# Substitutions in a nanobody against a rhizobial nodulation protein

The target is a nodulation protein from the Rhizobium/Agrobacterium group.

Target sequence: MSIVGRLISRFPHRELPIRRLLAQSAEFRAVCADYEEALAAMRHWQATNCDAKAKEYGAFASELEAEIVRMLDLSTEPKP

Starting nanobody, numbered sequentially along the chain: QVQLQESGGGLVQAGGSLRLSCAASGYTSSINIMGWYRQAPGKEREFVAAIVRAGRTRYADSVKGRFTISRDNAKNTVYLQMNSLKPEDTAVYYCAALDLGEDAFEYWGQGTQVTVSS

The predicted pose of the binder on its target:
């Protein structure tokens, strides 16, 4: 699944700002890449039955997801 | 294959600082997450810090505000700056690298001793 598809599945009402930020913002692409890496690490540790490590990387992914949401919210904020 | 080499351990007085390095060599192109773990005598190995390729970091609560992880992707090297060291930080520190290529694999260094005297 592509990063675009994953983000739209997670945030189905945010497709346009997701596509806009992915096209326009290197910072947004970097946060999304880090998010994908944290999810992959979490899945790796789940598959090897290391629950404590899986929980660590799950928490990391949640923090990165919150950052993604903040960036999406800022991108739709009306200018004064 | 990936080889991890830690350096920078040693003896330091409480309140002092130490900087650990871990250089990765070999087929490093799919290493995405690097980190530090530590093991004190008679205790289980515990998480210290991790950093992803683009630079986001995570720390154990016991080291937040005192330790800083960083990486140099051009050198495939991760660093741990340890400030305000306490005797409780005494342990063998291990570098780890997670390769998320075709088959996920975790690499470990041999460890470097850090001893903090009171």
């Amino acid at each position: 699944m592509s990063i675009v598809g994953r983000l739209i599945s997670r945030f189905p009402h945010r497709e346009l700002p997701i596509r806009r930020l992915l096209a326009q913002s290197a910072e947004f692409r970097a946060v999304c890449a880090d998010y994908e890496e944290a999810l992959a690490a979490m899945r790796h540790w789940q598959a090897t039955n290391c629950d404590a490590k899986a929980k660590e990387y799950g928490a990391f992914a949640s923090e990165l997801e919150a950052e993604i949401v903040r960036m999406l919210d800022l991108s739709t904020e009306p200018k004064p | 294959q990936v080889q991890l080499q830690e350096s920078g351990g040693g003896l330091v007085q409480a309140g002092g600082s130490l900087r650990l390095s871990c250089a990765a060599s070999g087929y490093t192109s799919s290493i995405n997450i690097m980190g530090w773990y530590r093991q004190a005598p008679g205790k289980e190995r515990e998480f210290v810090a991790a950093i992803v390729r683009a630079g986001r970091t995570r720390y154990a609560d016991s080291v937040k505000g005192r330790f800083t992880i960083s990486r140099d992707n051009a050198k495939n090297t991760v660093y741990l700056q340890m400030n305000s060291l306490k005797p409780e930080d005494t342990a063998v520190y291990y570098c780890a690298a997670l390769d998320l290529g075709e088959d996920a694999f975790e690499y470990w260094g041999q460890g470097t001793q850090v001893t903090v005297s009171s």

All structures and binding outcomes here were predicted by computation, and none was measured.

## Trial 1: R56->N and E106->M

R56->N in CDR2 with E106->M in CDR3 gave a predicted worse binder than the starting design. R56 had formed a salt bridge with target D34 and lain against F60 and L64, while E106 had paired with target K53 beside W45. Neither neutral replacement could keep a salt bridge, and the variant could not be placed reliably.

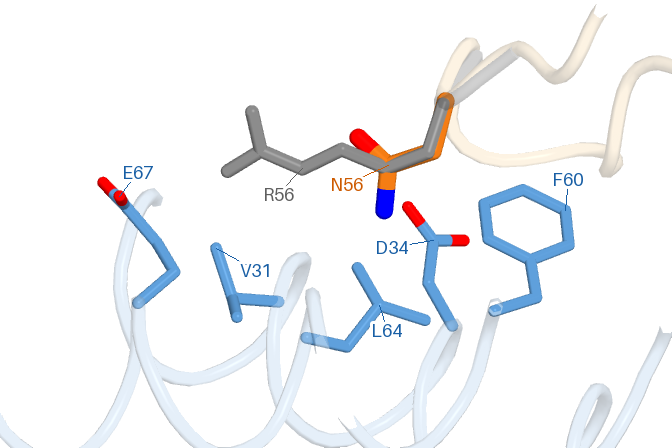
R56->N on the earlier pose near target D34, F60 and L64, with the old side chain gray, the new one orange and target residues blue. Each close-up shows one of several predicted models, with close polar atoms joined by dashes; the text goes by what most predictions agree on, which may be fewer bonds.

## Trial 2: I33->R and V52->K

On this prediction, I33->R and V52->K would make binding weaker. I33 in CDR1 had rested on target Y57, and V52 in CDR2 on target D34 and F60. No dependable pose emerged, perhaps because long, charged side chains were hard to accommodate against those rings.

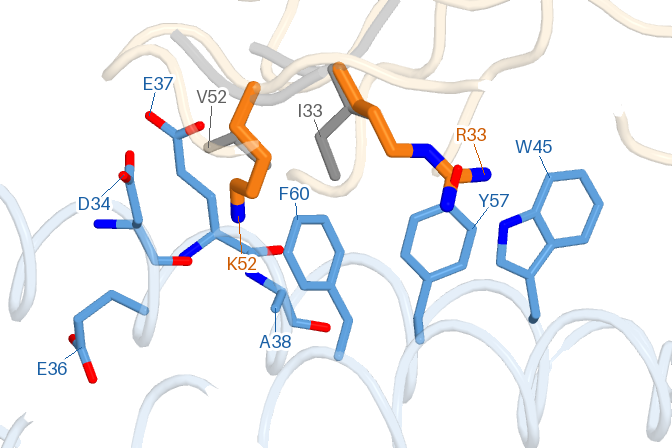
I33->R and V52->K on the earlier pose, near target D34, Y57 and F60.

## Trial 3: N32->P, R56->K and E106->Q

In the variant with N32->P, R56->K and E106->Q, the modelled interaction was weakened. N32 in CDR1 had touched target E37. Lysine kept the positive charge at 56, but glutamine removed the charge facing target K53, and proline may have constrained CDR1. With the pose uncertain, these effects could not be separated.

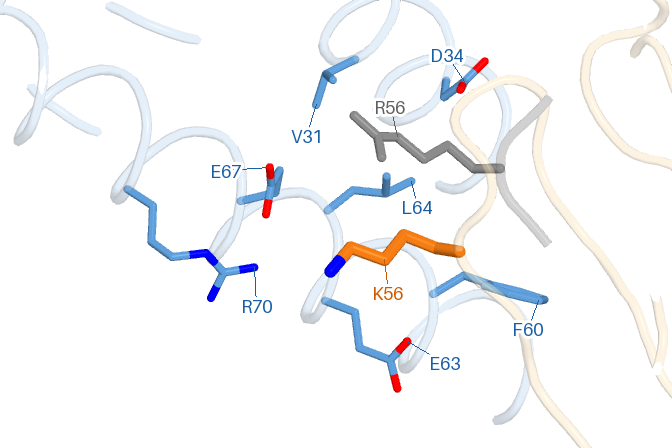
R56->K near target D34, F60 and L64.

## Trial 4: I33->W and T57->W

I33->W and T57->W likely made a poorer binder than the running best. I33 had contacted target Y57, whereas T57 in CDR2 had only grazed target F60. The two bulky indoles may have crowded the interface, though there was no trustworthy pose to show it.

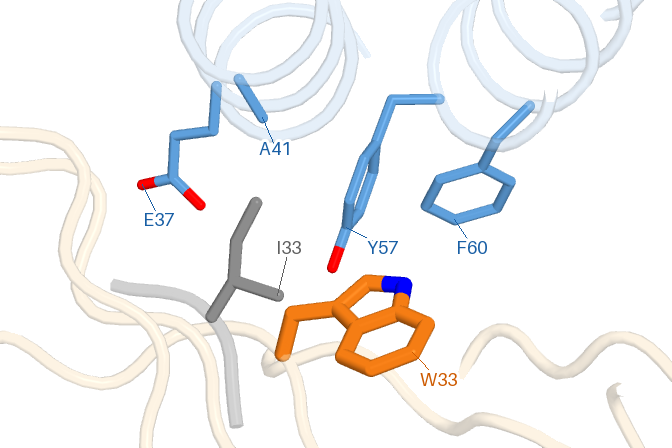
I33->W near target E37, A41, Y57 and F60.

## Trial 5: N32->S and V52->A

With N32->S and V52->A, the complex was predicted to be far more stable. Both smaller residues kept their partners, S32 against target E37 and A52 against target D34 and F60. The gains lay nearby: the backbone of binder G55 hydrogen-bonded to target D34, and R56 reached target E27 for a salt bridge and touched V31. Framework Y37 lost contact with target K53.

Trimming position 52 plausibly let CDR2 settle around the aspartate, although neither substitution was tested alone. This became the running best.

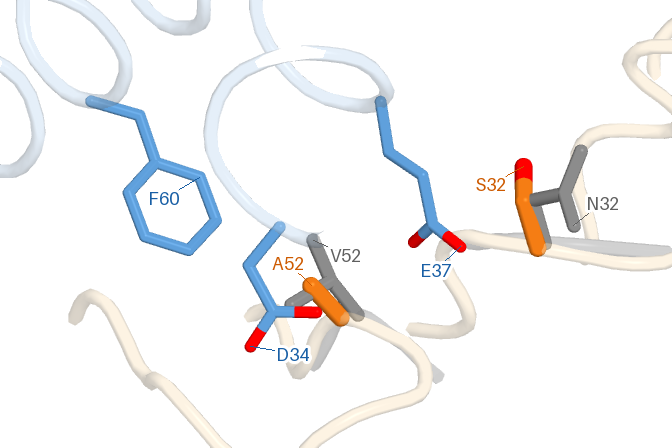
V52->A and N32->S with target D34, E37 and F60.

## Trial 6: T57->R and L100->M

T57->R and L100->M yielded a binder predicted to grip less firmly than the running best. R57 merely brushed target E63, forming no salt bridge. In CDR3, L100 had lain against target E37 and A40, and methionine shifted to A40 and A41. Elsewhere, framework F47 came away from target E56, and E106 from target W45, losses that may have contributed.

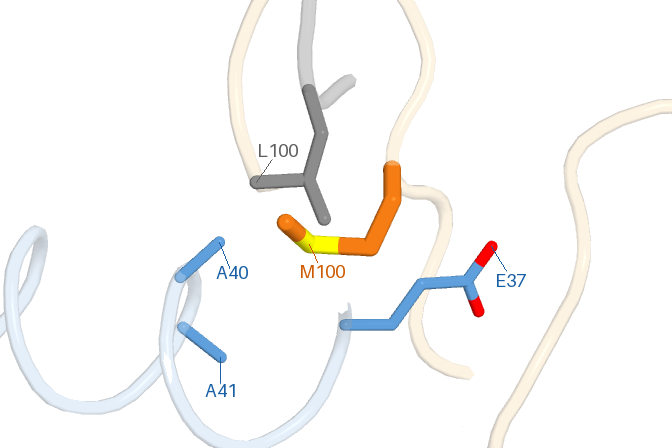
L100->M with target E37, A40 and A41.

## Trial 7: S32->R and A54->K

S32->R with A54->K left predicted binding about the same. R32 touched target E37 as serine had. In CDR2, K54 kept the contact with target A30 and the backbone hydrogen bond to D34, and now also leaned on D34. Neither new charge formed a salt bridge despite the acidic neighbours, and the running best stood.

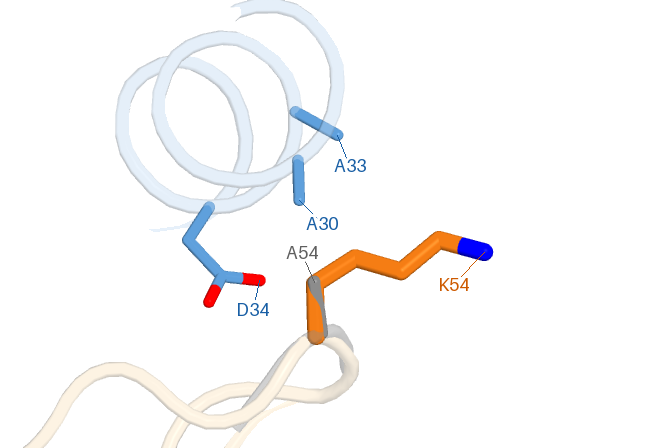
A54->K with target A30, A33 and D34.

## Trial 8: G55->D, R56->Y and L100->A

By this prediction, G55->D, R56->Y and L100->A would make binding far weaker, and no reliable pose was found. The backbones of G55 and R56 had both bonded to target D34, so an aspartate at 55 probably put like charges together. Tyrosine also gave up the arginine's salt bridges to target E27 and E67, and alanine offered less surface to target E37 and A40.

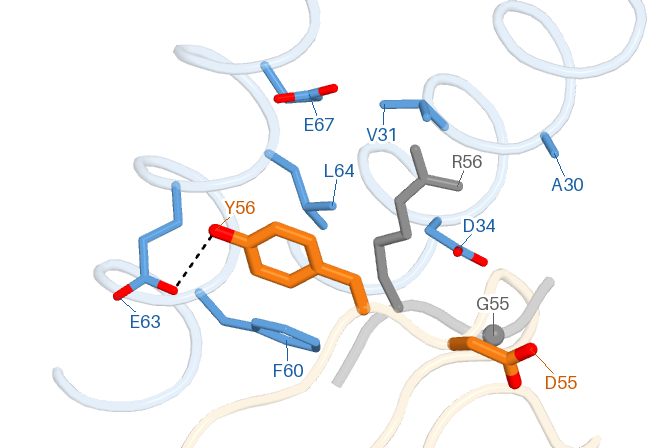
R56->Y and G55->D near target V31, D34, L64 and E67.

## Trial 9: A52->Y and A104->E

In the variant with A52->Y and A104->E, the computed interaction was greatly weakened. Y52 kept the alanine's contacts with target D34 and F60, reached L64 and hydrogen-bonded to the F60 backbone. However, binder G55 and R56 lost their backbone bonds to target D34, and R56 its bridge to E27, suggesting that the ring had pushed CDR2 aside. In CDR3, A104 had touched target H44, whereas glutamate found no steady partner.

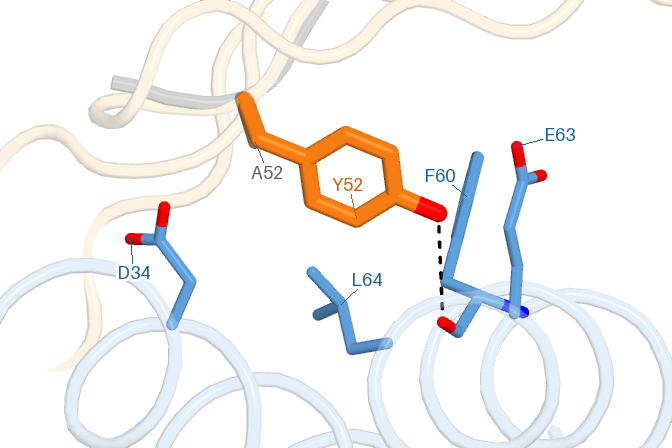
A52->Y with target D34, F60 and L64, the old binder superposed on the new pose.

## Trial 10: R56->S, L100->M and F105->Y

R56->S, L100->M and F105->Y likely made a better binder than the running best. Serine surrendered the salt bridges to target E27 and E67, but kept the backbone bond to D34 and added a side-chain hydrogen bond to it. M100 lay over target A40 and A41, and binder L98 gained contact with target W45. Position 105 in CDR3 had no steady contact before or after.

L100->M and the accompanying losses at binder F47 and E106 had also appeared in trial 6, which makes the serine a plausible, though unproven, source of the gain. All three substitutions were carried forward.

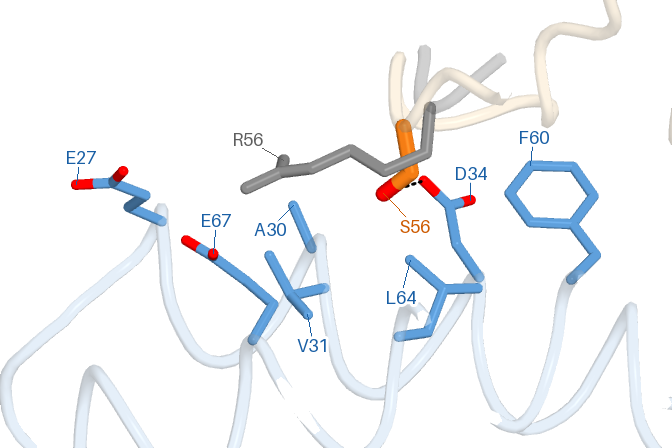
R56->S with target E27, D34, F60, L64 and E67.

## Trial 11: A52->N and S56->D

With A52->N and S56->D, the complex was expected to be far less stable, and its arrangement was unresolved. Both original residues had sat against target D34 and F60. Aspartate at 56 would replace a hydrogen-bond donor with a charge that repels D34, while asparagine would add polar bulk where alanine had fitted.

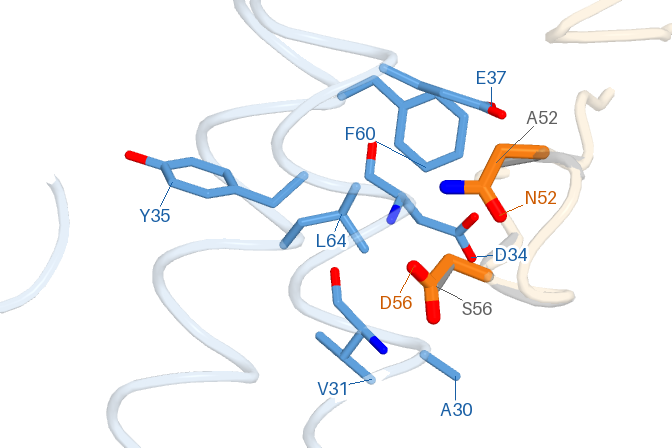
S56->D and A52->N on the earlier pose, near target D34, F60 and L64.

## Trial 12: R58->S, M100->L and E106->D

R58->S, M100->L and E106->D yielded a binder modelled to hold the target less firmly. R58 in CDR2 had stretched along target A59, F60 and E63, forming a salt bridge with E63. Serine kept the F60 contact but offered E63 only a hydrogen bond. L100 just skimmed target E37, A40 and A41. D106 still paired with target K53 and touched W45, but lost the glutamate's hydrogen bond to target Y57.

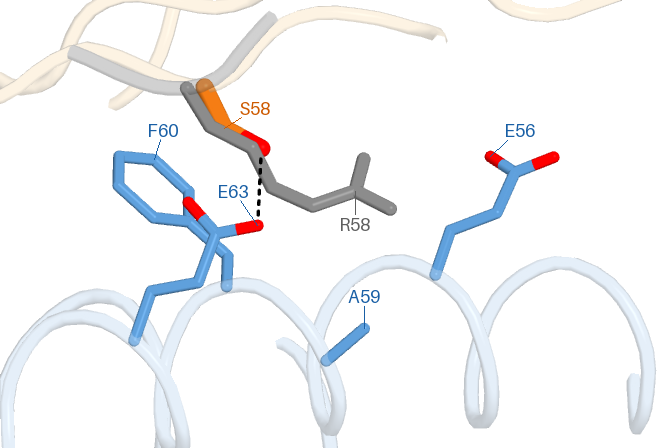
R58->S with target A59, F60 and E63.

## Trial 13: R53->K and A54->P

R53->K with A54->P gave a predicted far worse binder, with no credible pose. R53 in CDR2 had held target E37 through a salt bridge and a backbone hydrogen bond, and the A54 backbone had bonded to target D34. Proline has no amide hydrogen to donate, which could explain why this pair fared so differently from the one with lysine at 54 in trial 7. A cost from R53->K could not be excluded.

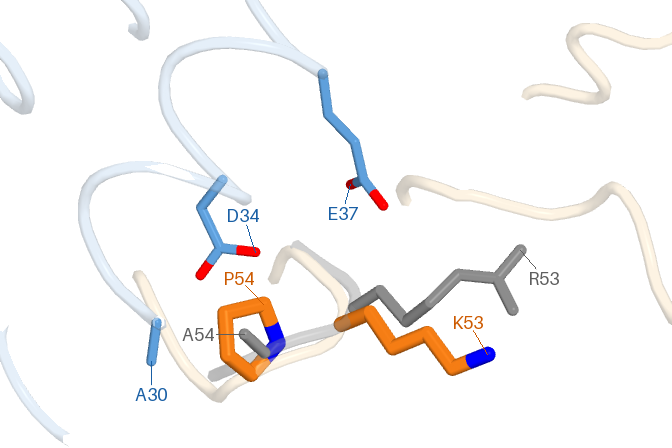
A54->P and R53->K on the earlier pose, near target A30, D34 and E37.

## Trial 14: A54->I, S56->N and R58->G

On this prediction, A54->I, S56->N and R58->G would weaken binding sharply. The variant could not be positioned with confidence. A branched residue at 54 and a larger one at 56 may have disturbed the hydrogen bonds to target D34, while glycine removed the side chain that had covered target F60 and paired with E63.

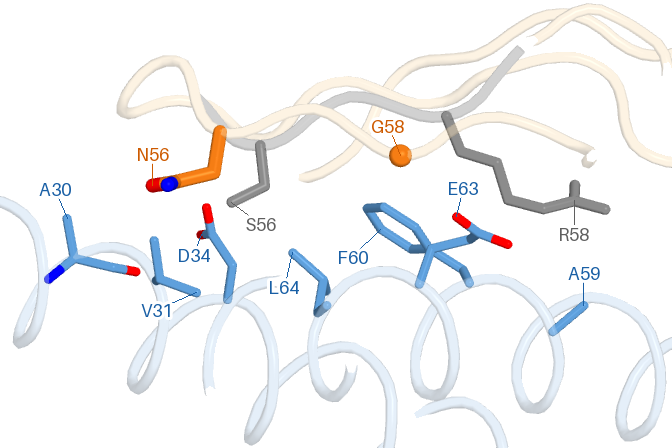
S56->N and R58->G near target D34, F60 and E63.

## Trial 15: M100->L and E106->D

In the variant with M100->L and E106->D, the predicted interaction was weakened. This repeated trial 12 with R58 intact, so the CDR3 pair was costly by itself. Leucine made only glancing contact where methionine had covered target A40 and A41. Aspartate kept the salt bridge to target K53 but lost the hydrogen bond to Y57. Both replacements probably lacked reach.

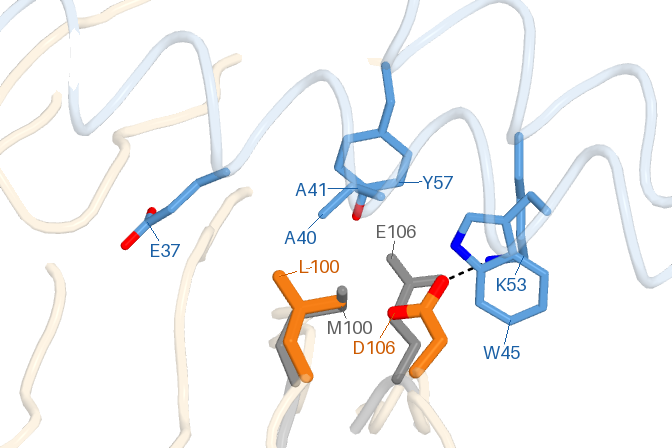
E106->D and M100->L with target A40, A41, K53 and Y57.

## Trial 16: I33->Y and R58->F

I33->Y and R58->F likely made a better binder than the running best. Y33 kept the isoleucine's contacts with target A38, Y57 and F60, added E37 and hydrogen-bonded to the D34 backbone. Its hydroxyl may be what the tryptophan of trial 4 lacked. F58 gave up the salt bridge to target E63 but lay against F60, E63 and L64.

Framework F47 now met target F60 as A52 and S56 left it, and E106 regained target W45, while R53 lost its backbone bond to target E37. Aromatic packing around F60 appeared to outweigh the losses, and both substitutions were kept.

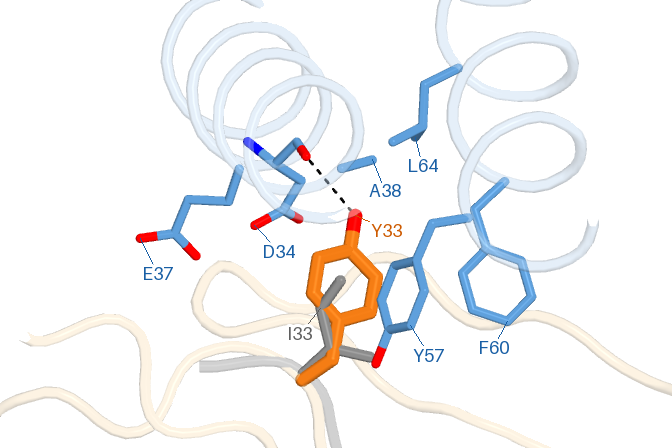
I33->Y with target D34, E37, A38, Y57 and F60.

## Trial 17: A54->K, S56->L and L98->F

With A54->K, S56->L and L98->F, the complex was predicted to be much less stable and had no well-defined pose. Lysine at 54 had been tolerated in trial 7, so suspicion fell on the others. Leucine could not make the serine's side-chain bond to target D34, and phenylalanine may have been too bulky where L98 in CDR3 had nestled against target W45 and Y57.

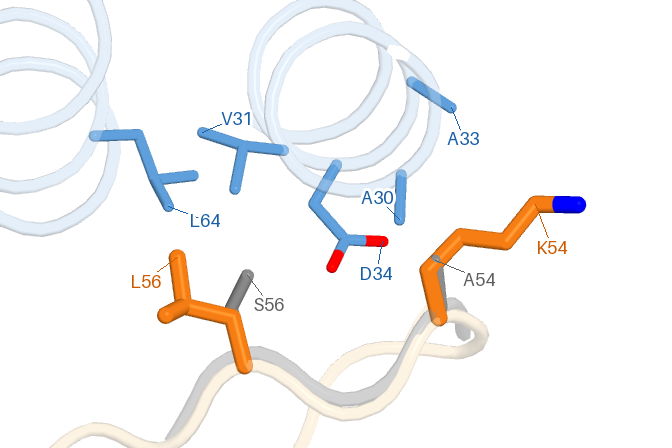
S56->L and A54->K on the earlier pose, near target A30, V31 and D34.

## Trial 18: S32->F, F58->E and A104->V

S32->F, F58->E and A104->V yielded a binder expected to grip far less firmly, again without a dependable pose. S32 had only brushed target E37, and A104 had rested on target H44. The likeliest liability was glutamate at 58, which removed the ring from target F60 and L64 and brought a negative charge beside E63.

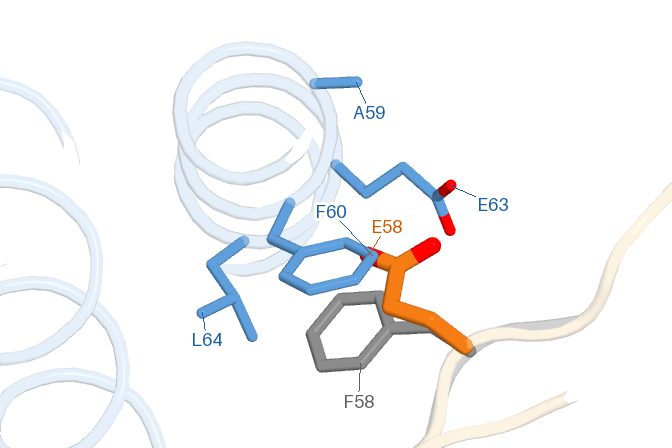
F58->E on the earlier pose, near target F60, E63 and L64.

## What this target wants from a binder

The best design overall came from trial 16 and carried N32->S, I33->Y, V52->A, R56->S, R58->F, L100->M and F105->Y. It had a confidently modelled interface and was predicted to bind far better than the starting nanobody.

Final sequence: QVQLQESGGGLVQAGGSLRLSCAASGYTSSISYMGWYRQAPGKEREFVAAIARAGSTFYADSVKGRFTISRDNAKNTVYLQMNSLKPEDTAVYYCAALDMGEDAYEYWGQGTQVTVSS

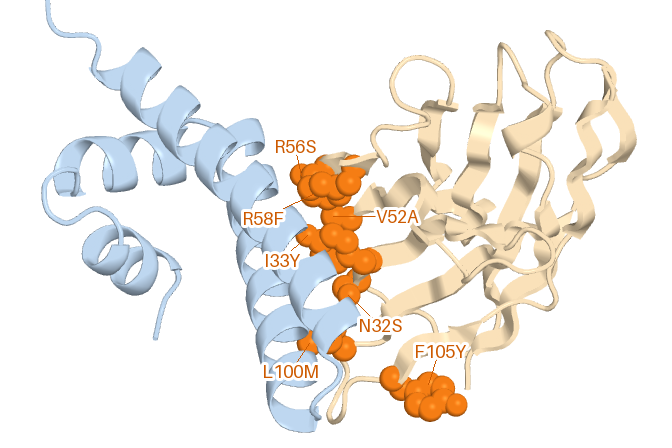
The final complex, with the target pale blue, the binder pale orange and side chains that differ from the start as orange spheres.

On this helical surface, the predictions favor a compact CDR2 wrapped around target D34, with alanine at 52, backbone hydrogen bonds from 54, 55 and 56, and a serine hydroxyl at 56. They favor tyrosine at 33 and phenylalanine at 58, joining framework F47 around target F60. The salt bridges that persisted joined binder R53 to target E37 and binder E106 to target K53. In CDR3, the preferred residues were leucine at 98 against target W45 and Y57, methionine at 100 over A40 and A41, and alanine at 104 against H44.

The predictions argue against acidic residues at 55, 56 or 58, larger side chains at 52, proline at 54, and shortening 100 and 106 together. Because every trial combined substitutions, these preferences for single positions remain inferences.